Researcher: The target is the antitoxin component domain protein of a toxin-antitoxin system from Bifidobacteriaceae.

Its sequence is MSKSNKTNDMVHVAAIRKYLRTAEKFITNVNFDEFTQDEEKQYAVAHAIEQAGENVKKLSTSFRKNVNNVEWREIAGMRDCIVHNYEGIDLEILYFSVKQDSKKVIEILTEYIDKNKEFYNDDLVDFTRVNKPID

The starting design, a 91-residue minibinder, is MSDEEIIEIAKRPPDEIVEAFAEYARTQGTLSAGYFYVVIRKSLEARLEEAEGELSPEELEELRAEYRGTLREMRRVHRRYAEEKERAEAQ

Here is the predicted structure of the unmutated complex.
């Protein structure tokens, strides 16, 4: 695909990895019972998963076909677990889904970033800046 | 597995739904199974909404309890698989 498509896809790849790393970070040393008692971590993980799913939706079709060892549709749909109302967040599904499979996706995205470093820079994940790479 | 295939599974008896879910969790992983769960839940919720015009309050509550039980068992299976996978990776 064009350089423009790869630059745009890298924006979303970097974001997905950042949000999945954030989610994993908040649950790595926390068992499920502790997670159910920590609303700050619950909201942080839920937000991270929601943002990861939003970025999956913005990946090009070409990218998803080329990197086909990730179930993109399923990741994007996990936000629906979270958009339930206050009583509808299924903490058990959220916690155990993130705990087990986020590392695999992070590894795949890391390998992609390493292989395509000319399209990556730290500004892609700096949400304090108003400027974003333009494709 | 397509969303349409999962929706068809949601029409089966509770024990068949849970068994299909367990097989999917074993073969596809916990994130994929989490998505499977979400699609099943949405399908069952849609059927409860549809049934509100057709069933007595008692029948509706029985159906709701059945769906709640199905979803609870799916969550138990999901957790069990995740814990088994974690133990295997810790070796």
């Amino acid at each position: 695909m064009s350089k423009s498509n790869k630059t745009n896809d890298m924006v979303h790849v970097a974001a997905i990895r950042k949000y999945l790393r954030t989610a994993e970070k908040f649950i790595t040393n926390v068992n499920f019972d502790e997670f159910t008692q920590d609303e700050e971590k619950q909201y942080a993980v839920a937000h991270a998963i929601e943002q990861a799913g939003e970025n999956v939706k913005k990946l090009s079709t070409s990218f998803r076909k080329n990197v086909n060892n990730v179930e993109w549709r399923e990741i994007a749909g996990m936000r629906d677990c979270i958009v339930h109302n206050y009583e509808g967040i299924d903490l058990e599904i959220l916690y155990f889904s993130v705990k087990q499979d986020s590392k695999k996706v992070i590894e795949i995205l890391t390998e992609y970033i390493d292989k395509n470093k000319e399209f990556y820079n730290d500004d892609l994940v700096d949400f304090t800046r108003v400027n974003k790479p333009i494709d | 597995m397509s969303d349409e295939e999962i929706i068809e599974i949601a029409k089966r008896p509770p024990d068949e739904i849970v068994e299909a879910f367990a097989e999917y969790a074993r073969t596809q992983g916990t994130l994929s199974a989490g998505y499977f769960y979400v699609v099943i839940r949405k399908s069952l919720e849609a059927r409860l909404e549809e049934a509100e015009g057709e069933l007595s309050p008692e029948e509706l509550e029985e159906l709701r309890a059945e769906y709640r039980g199905t979803l609870r068992e799916m969550r138990r299976v999901h957790r069990r698989y995740a814990e088994e996978k974690e133990r295997a990776e810790a070796q």

What site does it cover?

Modeller: A mostly helical surface, where acidic target residues such as E74, D80, D90, E92 and D101 accompany the hydrophobic M78, I93 and F96. The binder meets it mainly with helices 3 and 4. All structures and binding outcomes here are computed, not measured.

Researcher: The first candidate is T30H+L31N, in helix 3. Binder T30 touches target Q100 and hydrogen-bonds to S97 and D101, while binder L31 rests against target M78 and D101. Is complex formation favoured or disfavoured?

Modeller: Strongly disfavoured, in the prediction, so the starting design remains our reference, the best so far. No reliable binding arrangement emerges, and neither substitution can be blamed alone.

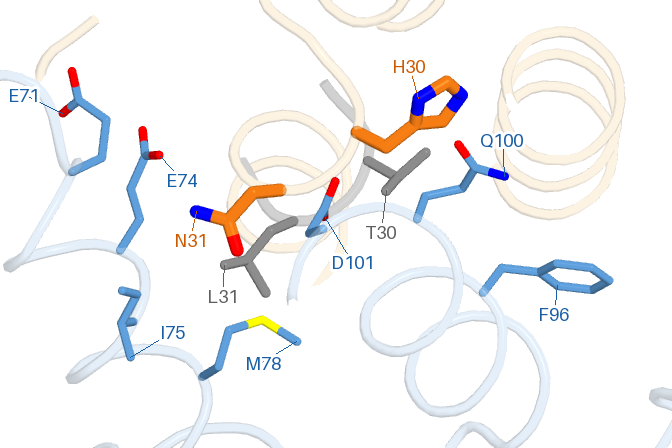
T30H+L31N near target M78, Q100 and D101, with old side chains gray, new ones orange and target residues blue. Here and below, any dashes link polar atoms that lie close in one sampled model; a bond that most other predictions lack is treated as absent in the text.

Researcher: Does L31R alone, replacing that leucine beside target M78 and D101, outperform the reference?

Modeller: No, it is predicted to underperform. Arginine keeps target D101 and hydrogen-bonds to S102, but leaves M78. A charged side chain probably suits that hydrophobic spot poorly.

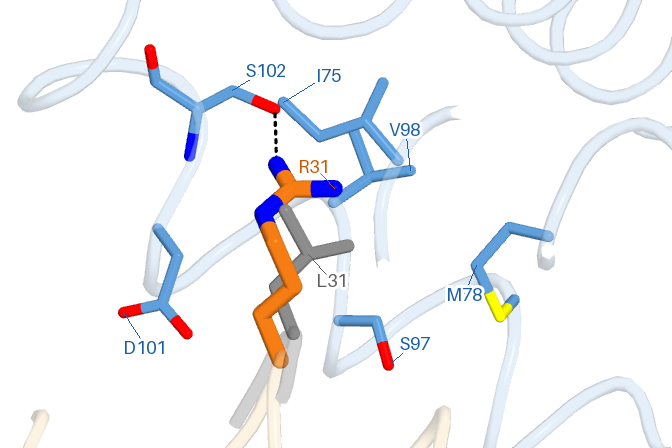
L31R beside target M78, D101 and S102.

Researcher: Binder K42, in helix 3, forms a salt bridge with target D80. Would one anticipate weaker binding from K42W?

Modeller: Yes, weaker binding is anticipated. Tryptophan finds no lasting partner, and binder R41 loses its hydrogen bond to the target D80 backbone. Removing the charge pair is a likely cause.

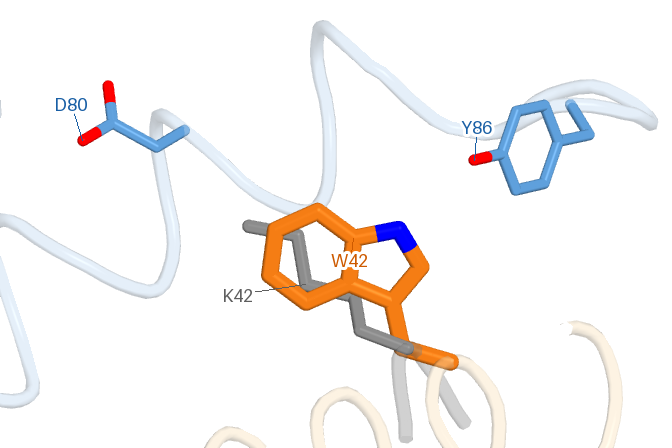
K42W near target D80 and Y86.

Researcher: L31W+Y35F changes the leucine beside target M78 and a helix 3 tyrosine that lies along target R73, E74 and G77, hydrogen-bonding to R73. Does this favour the complex?

Modeller: Predicted formation is essentially unaffected, so the reference stays. Binder W31 keeps target M78 and reaches I75 and V98, while binder F35 retains the packing without the hydrogen bond. Both may be tolerated, or their effects may cancel.

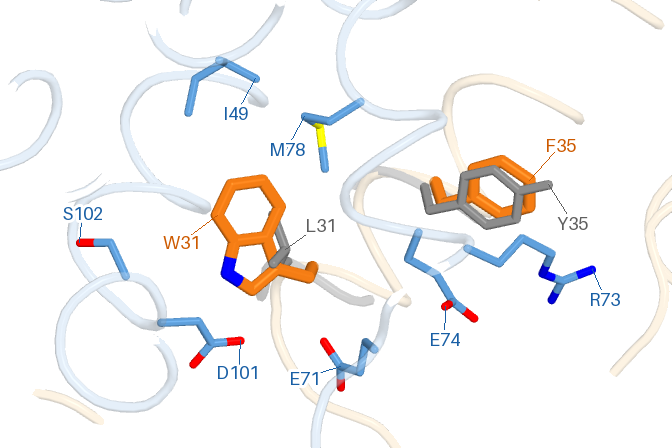
L31W+Y35F with target R73, E74, M78 and D101.

Researcher: In helix 4, binder K85 touches target Q100, and binder E86 pairs with target K99. Is it fair to say K85Y+E86D outperforms the reference?

Modeller: No, its modelled binding is worse. The shorter aspartate might struggle to reach target K99, but the binder's placement is too uncertain for contacts to explain the result.

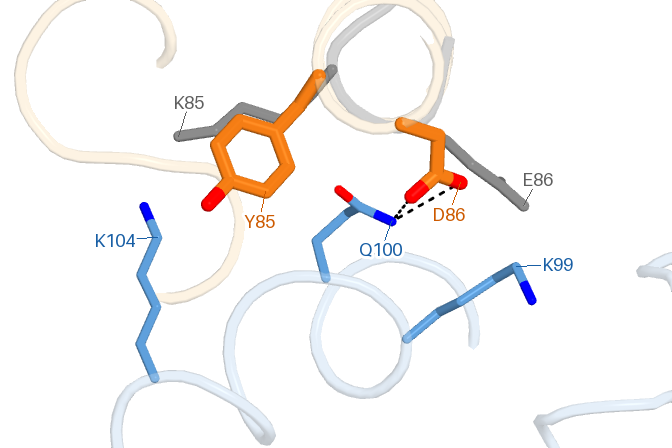
K85Y+E86D near target K99, Q100 and K104.

Researcher: The backbone of binder M1 hydrogen-bonds to target R73, and binder S32, in helix 3, bonds to target E74. Should we expect M1R+S32N to bind less well?

Modeller: Yes, weaker binding is expected. The backbone bond survives, while asparagine sits against target E71 and E74 without serine's hydrogen bond. Either substitution could be responsible.

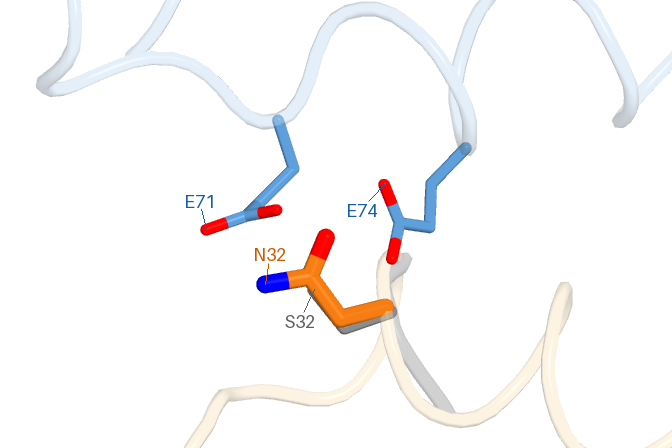
S32N beside target E71 and E74.

Researcher: S32K replaces that same partner of target E74 on its own. Is the complex favoured or disfavoured?

Modeller: Strongly favoured in the prediction, and this becomes the reference. Lysine lies against target E71 and E74. Asparagine reaches both too, so the advantage plausibly comes from positive charge near two acids, although no salt bridge appears.

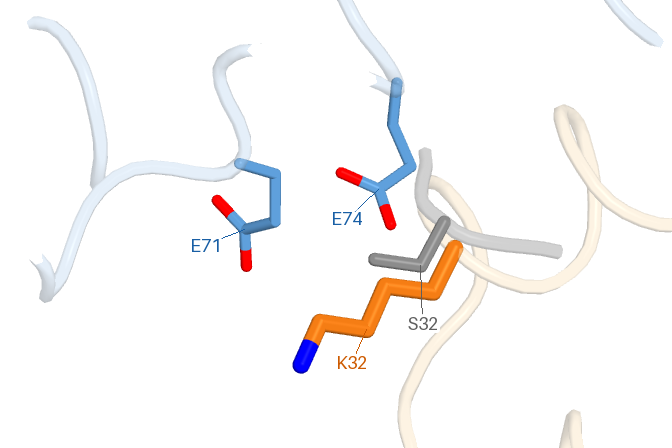
S32K beside target E71 and E74.

Researcher: Binder H78, in helix 4, contacts target I93 and F96 and hydrogen-bonds to S97. Does H78V outperform the new reference?

Modeller: It does, as modelled, and is carried forward with S32K. Valine gives up target S97 but keeps I93 and F96, which probably prefer a nonpolar neighbour. Elsewhere, binder R68 gains a salt bridge to target E87.

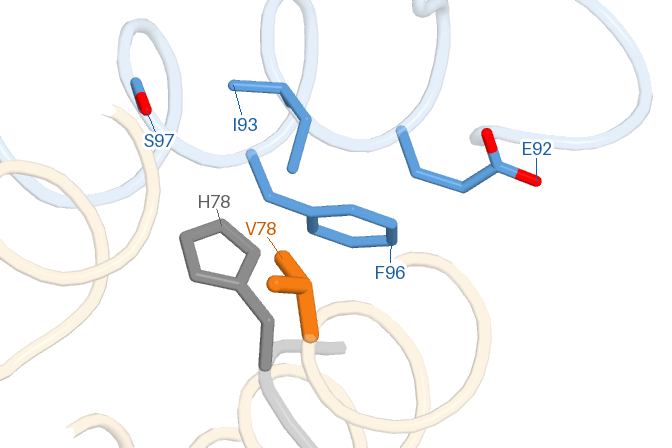
H78V with target I93, F96 and S97.

Researcher: Would one anticipate weaker binding from V78G, which replaces that valine against target I93 and F96?

Modeller: Yes, much weaker binding is anticipated, so valine stays. Glycine makes no persistent contact. Having no side chain, it likely leaves the hydrophobic patch uncovered, and it may also loosen the helix.

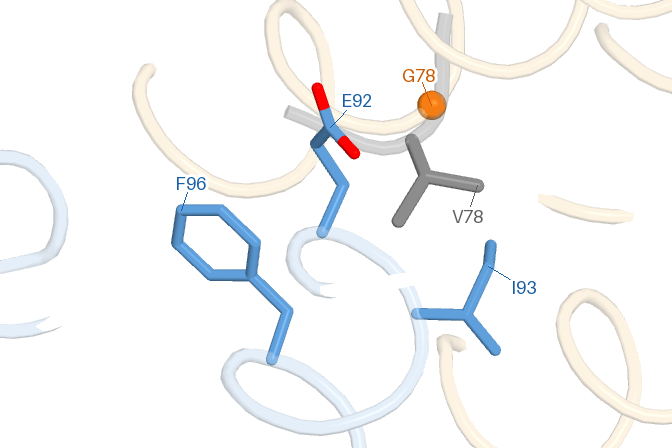
V78G near target E92, I93 and F96.

Researcher: Binder G29, in a loop, has no regular partner. Binder R41, in helix 3, bonds to the target D80 backbone and pairs with D90. Does G29S+R41K favour complex formation?

Modeller: It is predicted to, and both substitutions join the reference. Serine adds a hydrogen bond to target E71, lysine preserves arginine's interactions, and binder L31 now reaches target I75. The new bond may help, but neither substitution is isolated.

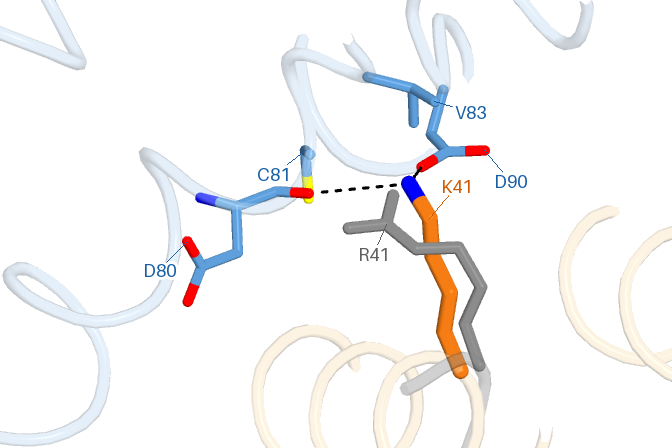
R41K with target D80 and D90.

Researcher: Binder R75, in helix 4, forms salt bridges with target D90 and E92 and leans on I93. Does R75H outperform the reference?

Modeller: No, it is predicted to underperform by a wide margin. Histidine hydrogen-bonds to target D90, but the salt bridges and the I93 contact disappear. Shorter and mostly neutral, it seems a poor match for these acids.

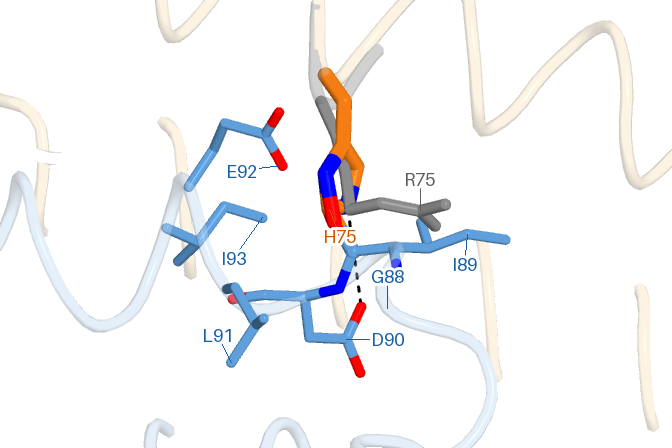
R75H beside target D90, E92 and I93.

Researcher: Also in helix 4, binder R64 has no stable target contact, while binder R68 pairs with target E87. Should R64H+R68W bind less well?

Modeller: No, comparable binding is expected, and the reference is unchanged. Neither new side chain engages the target steadily, though binder E45 gains a hydrogen bond to target N85. The bridge to target E87 appears dispensable here.

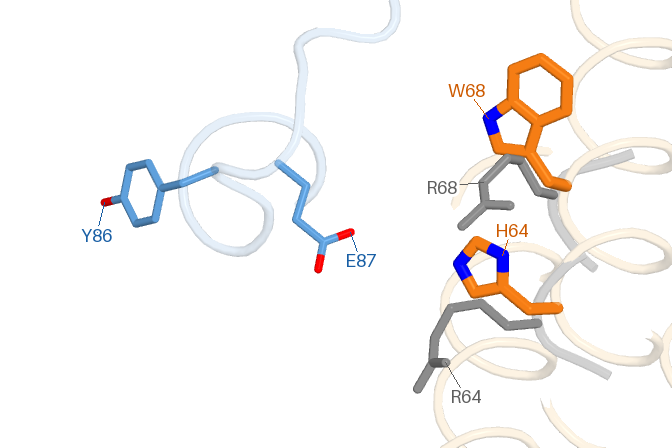
R64H+R68W near target Y86 and E87.

Researcher: Binder L31 now nestles among target E71, I75, M78, S97 and D101. Is complex formation favoured or disfavoured by L31K?

Modeller: Heavily disfavoured, as computed. Lysine gains a salt bridge to target D101 but, like arginine, loses M78. This suggests that a charge pair cannot replace hydrophobic packing at this position.

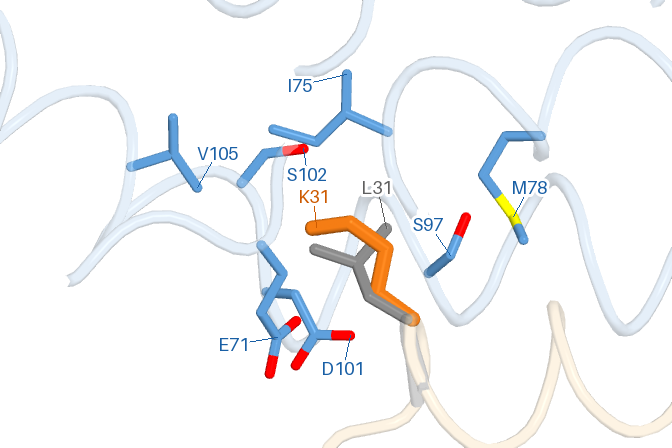
L31K among target I75, M78 and D101.

Researcher: In helix 3, binder K32 touches target E71 and E74, and binder V38 touches target D80. Does K32S+V38I outperform the reference?

Modeller: No, predicted performance is on par, so neither is kept. Serine hydrogen-bonds to target E71, and isoleucine extends to M78 and C81. Given lysine's earlier benefit, the added packing may offset its removal, but that remains an inference.

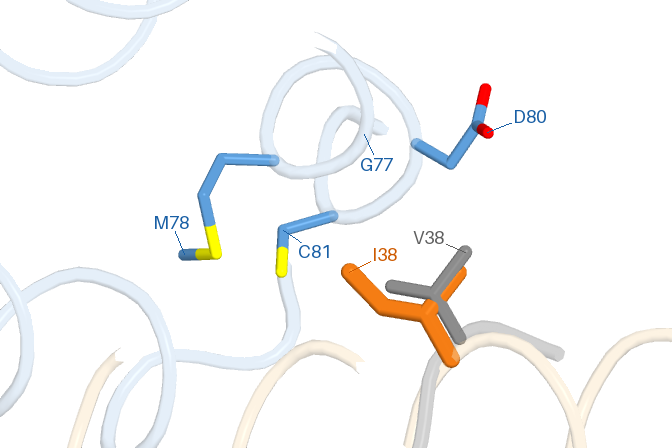
V38I with target M78, D80 and C81.

Researcher: R12S+R75K changes a loop arginine with no steady partner and the arginine bridging target D90 and E92. Would one anticipate weaker binding?

Modeller: No, similar binding is anticipated, and the reference stays. Serine remains unengaged. Lysine still touches target D90, E92 and I93 and keeps the D90 salt bridge. Set beside histidine, this suggests a long, positive side chain is what matters.

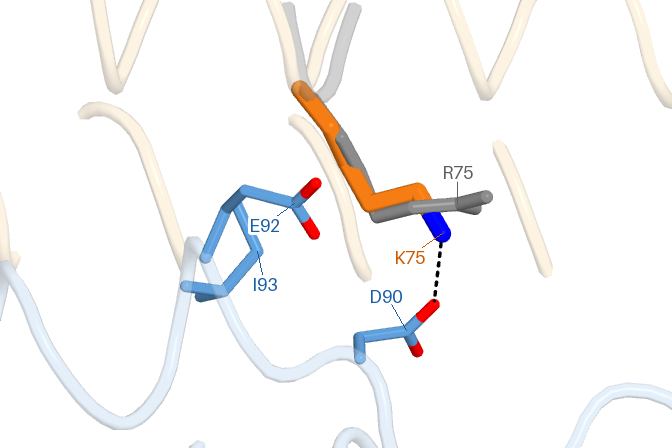
R75K beside target D90, E92 and I93.

Researcher: M1Y+R68L alters the binder's first residue, backbone-bonded to target R73, and the arginine paired with target E87. Is the complex favoured or disfavoured?

Modeller: Disfavoured, in the prediction. Tyrosine keeps the backbone bond, and leucine loses target E87. Since R64H+R68W loses that bridge without apparent cost, the contacts do not readily explain this result.

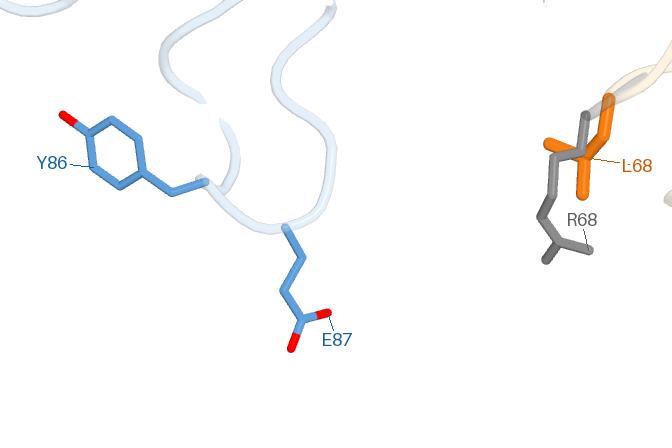
R68L near target Y86 and E87.

Researcher: Which design comes out best overall?

Modeller: The one carrying G29S+S32K+R41K+H78V. It is predicted to bind far better than the start, with a confidently modelled interface.

Its sequence is MSDEEIIEIAKRPPDEIVEAFAEYARTQSTLKAGYFYVVIKKSLEARLEEAEGELSPEELEELRAEYRGTLREMRRVVRRYAEEKERAEAQ

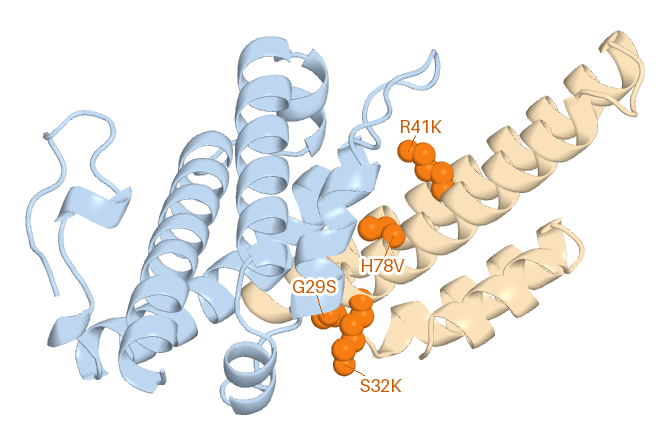
The whole complex, with the target pale blue, the binder pale orange and the G29S+S32K+R41K+H78V side chains as orange spheres.

Researcher: What does this target want from a binder?

Modeller: The predictions favour hydrophobic anchors flanked by positive charges, on helices 3 and 4. Binder position 31 suits a sizeable nonpolar side chain such as leucine against target I75 and M78, and binder position 78 suits valine near target I93.

For the charges, they favour lysine at binder 32 beside target E71 and E74, lysine at binder 42 facing target D80, and arginine or lysine at binder 75 by target D90 and E92. Binder S29 and K41 are favoured as a pair.

They argue against a positive charge at binder 31, even with an acid nearby, and against glycine at 78, tryptophan at 42 and histidine at 75.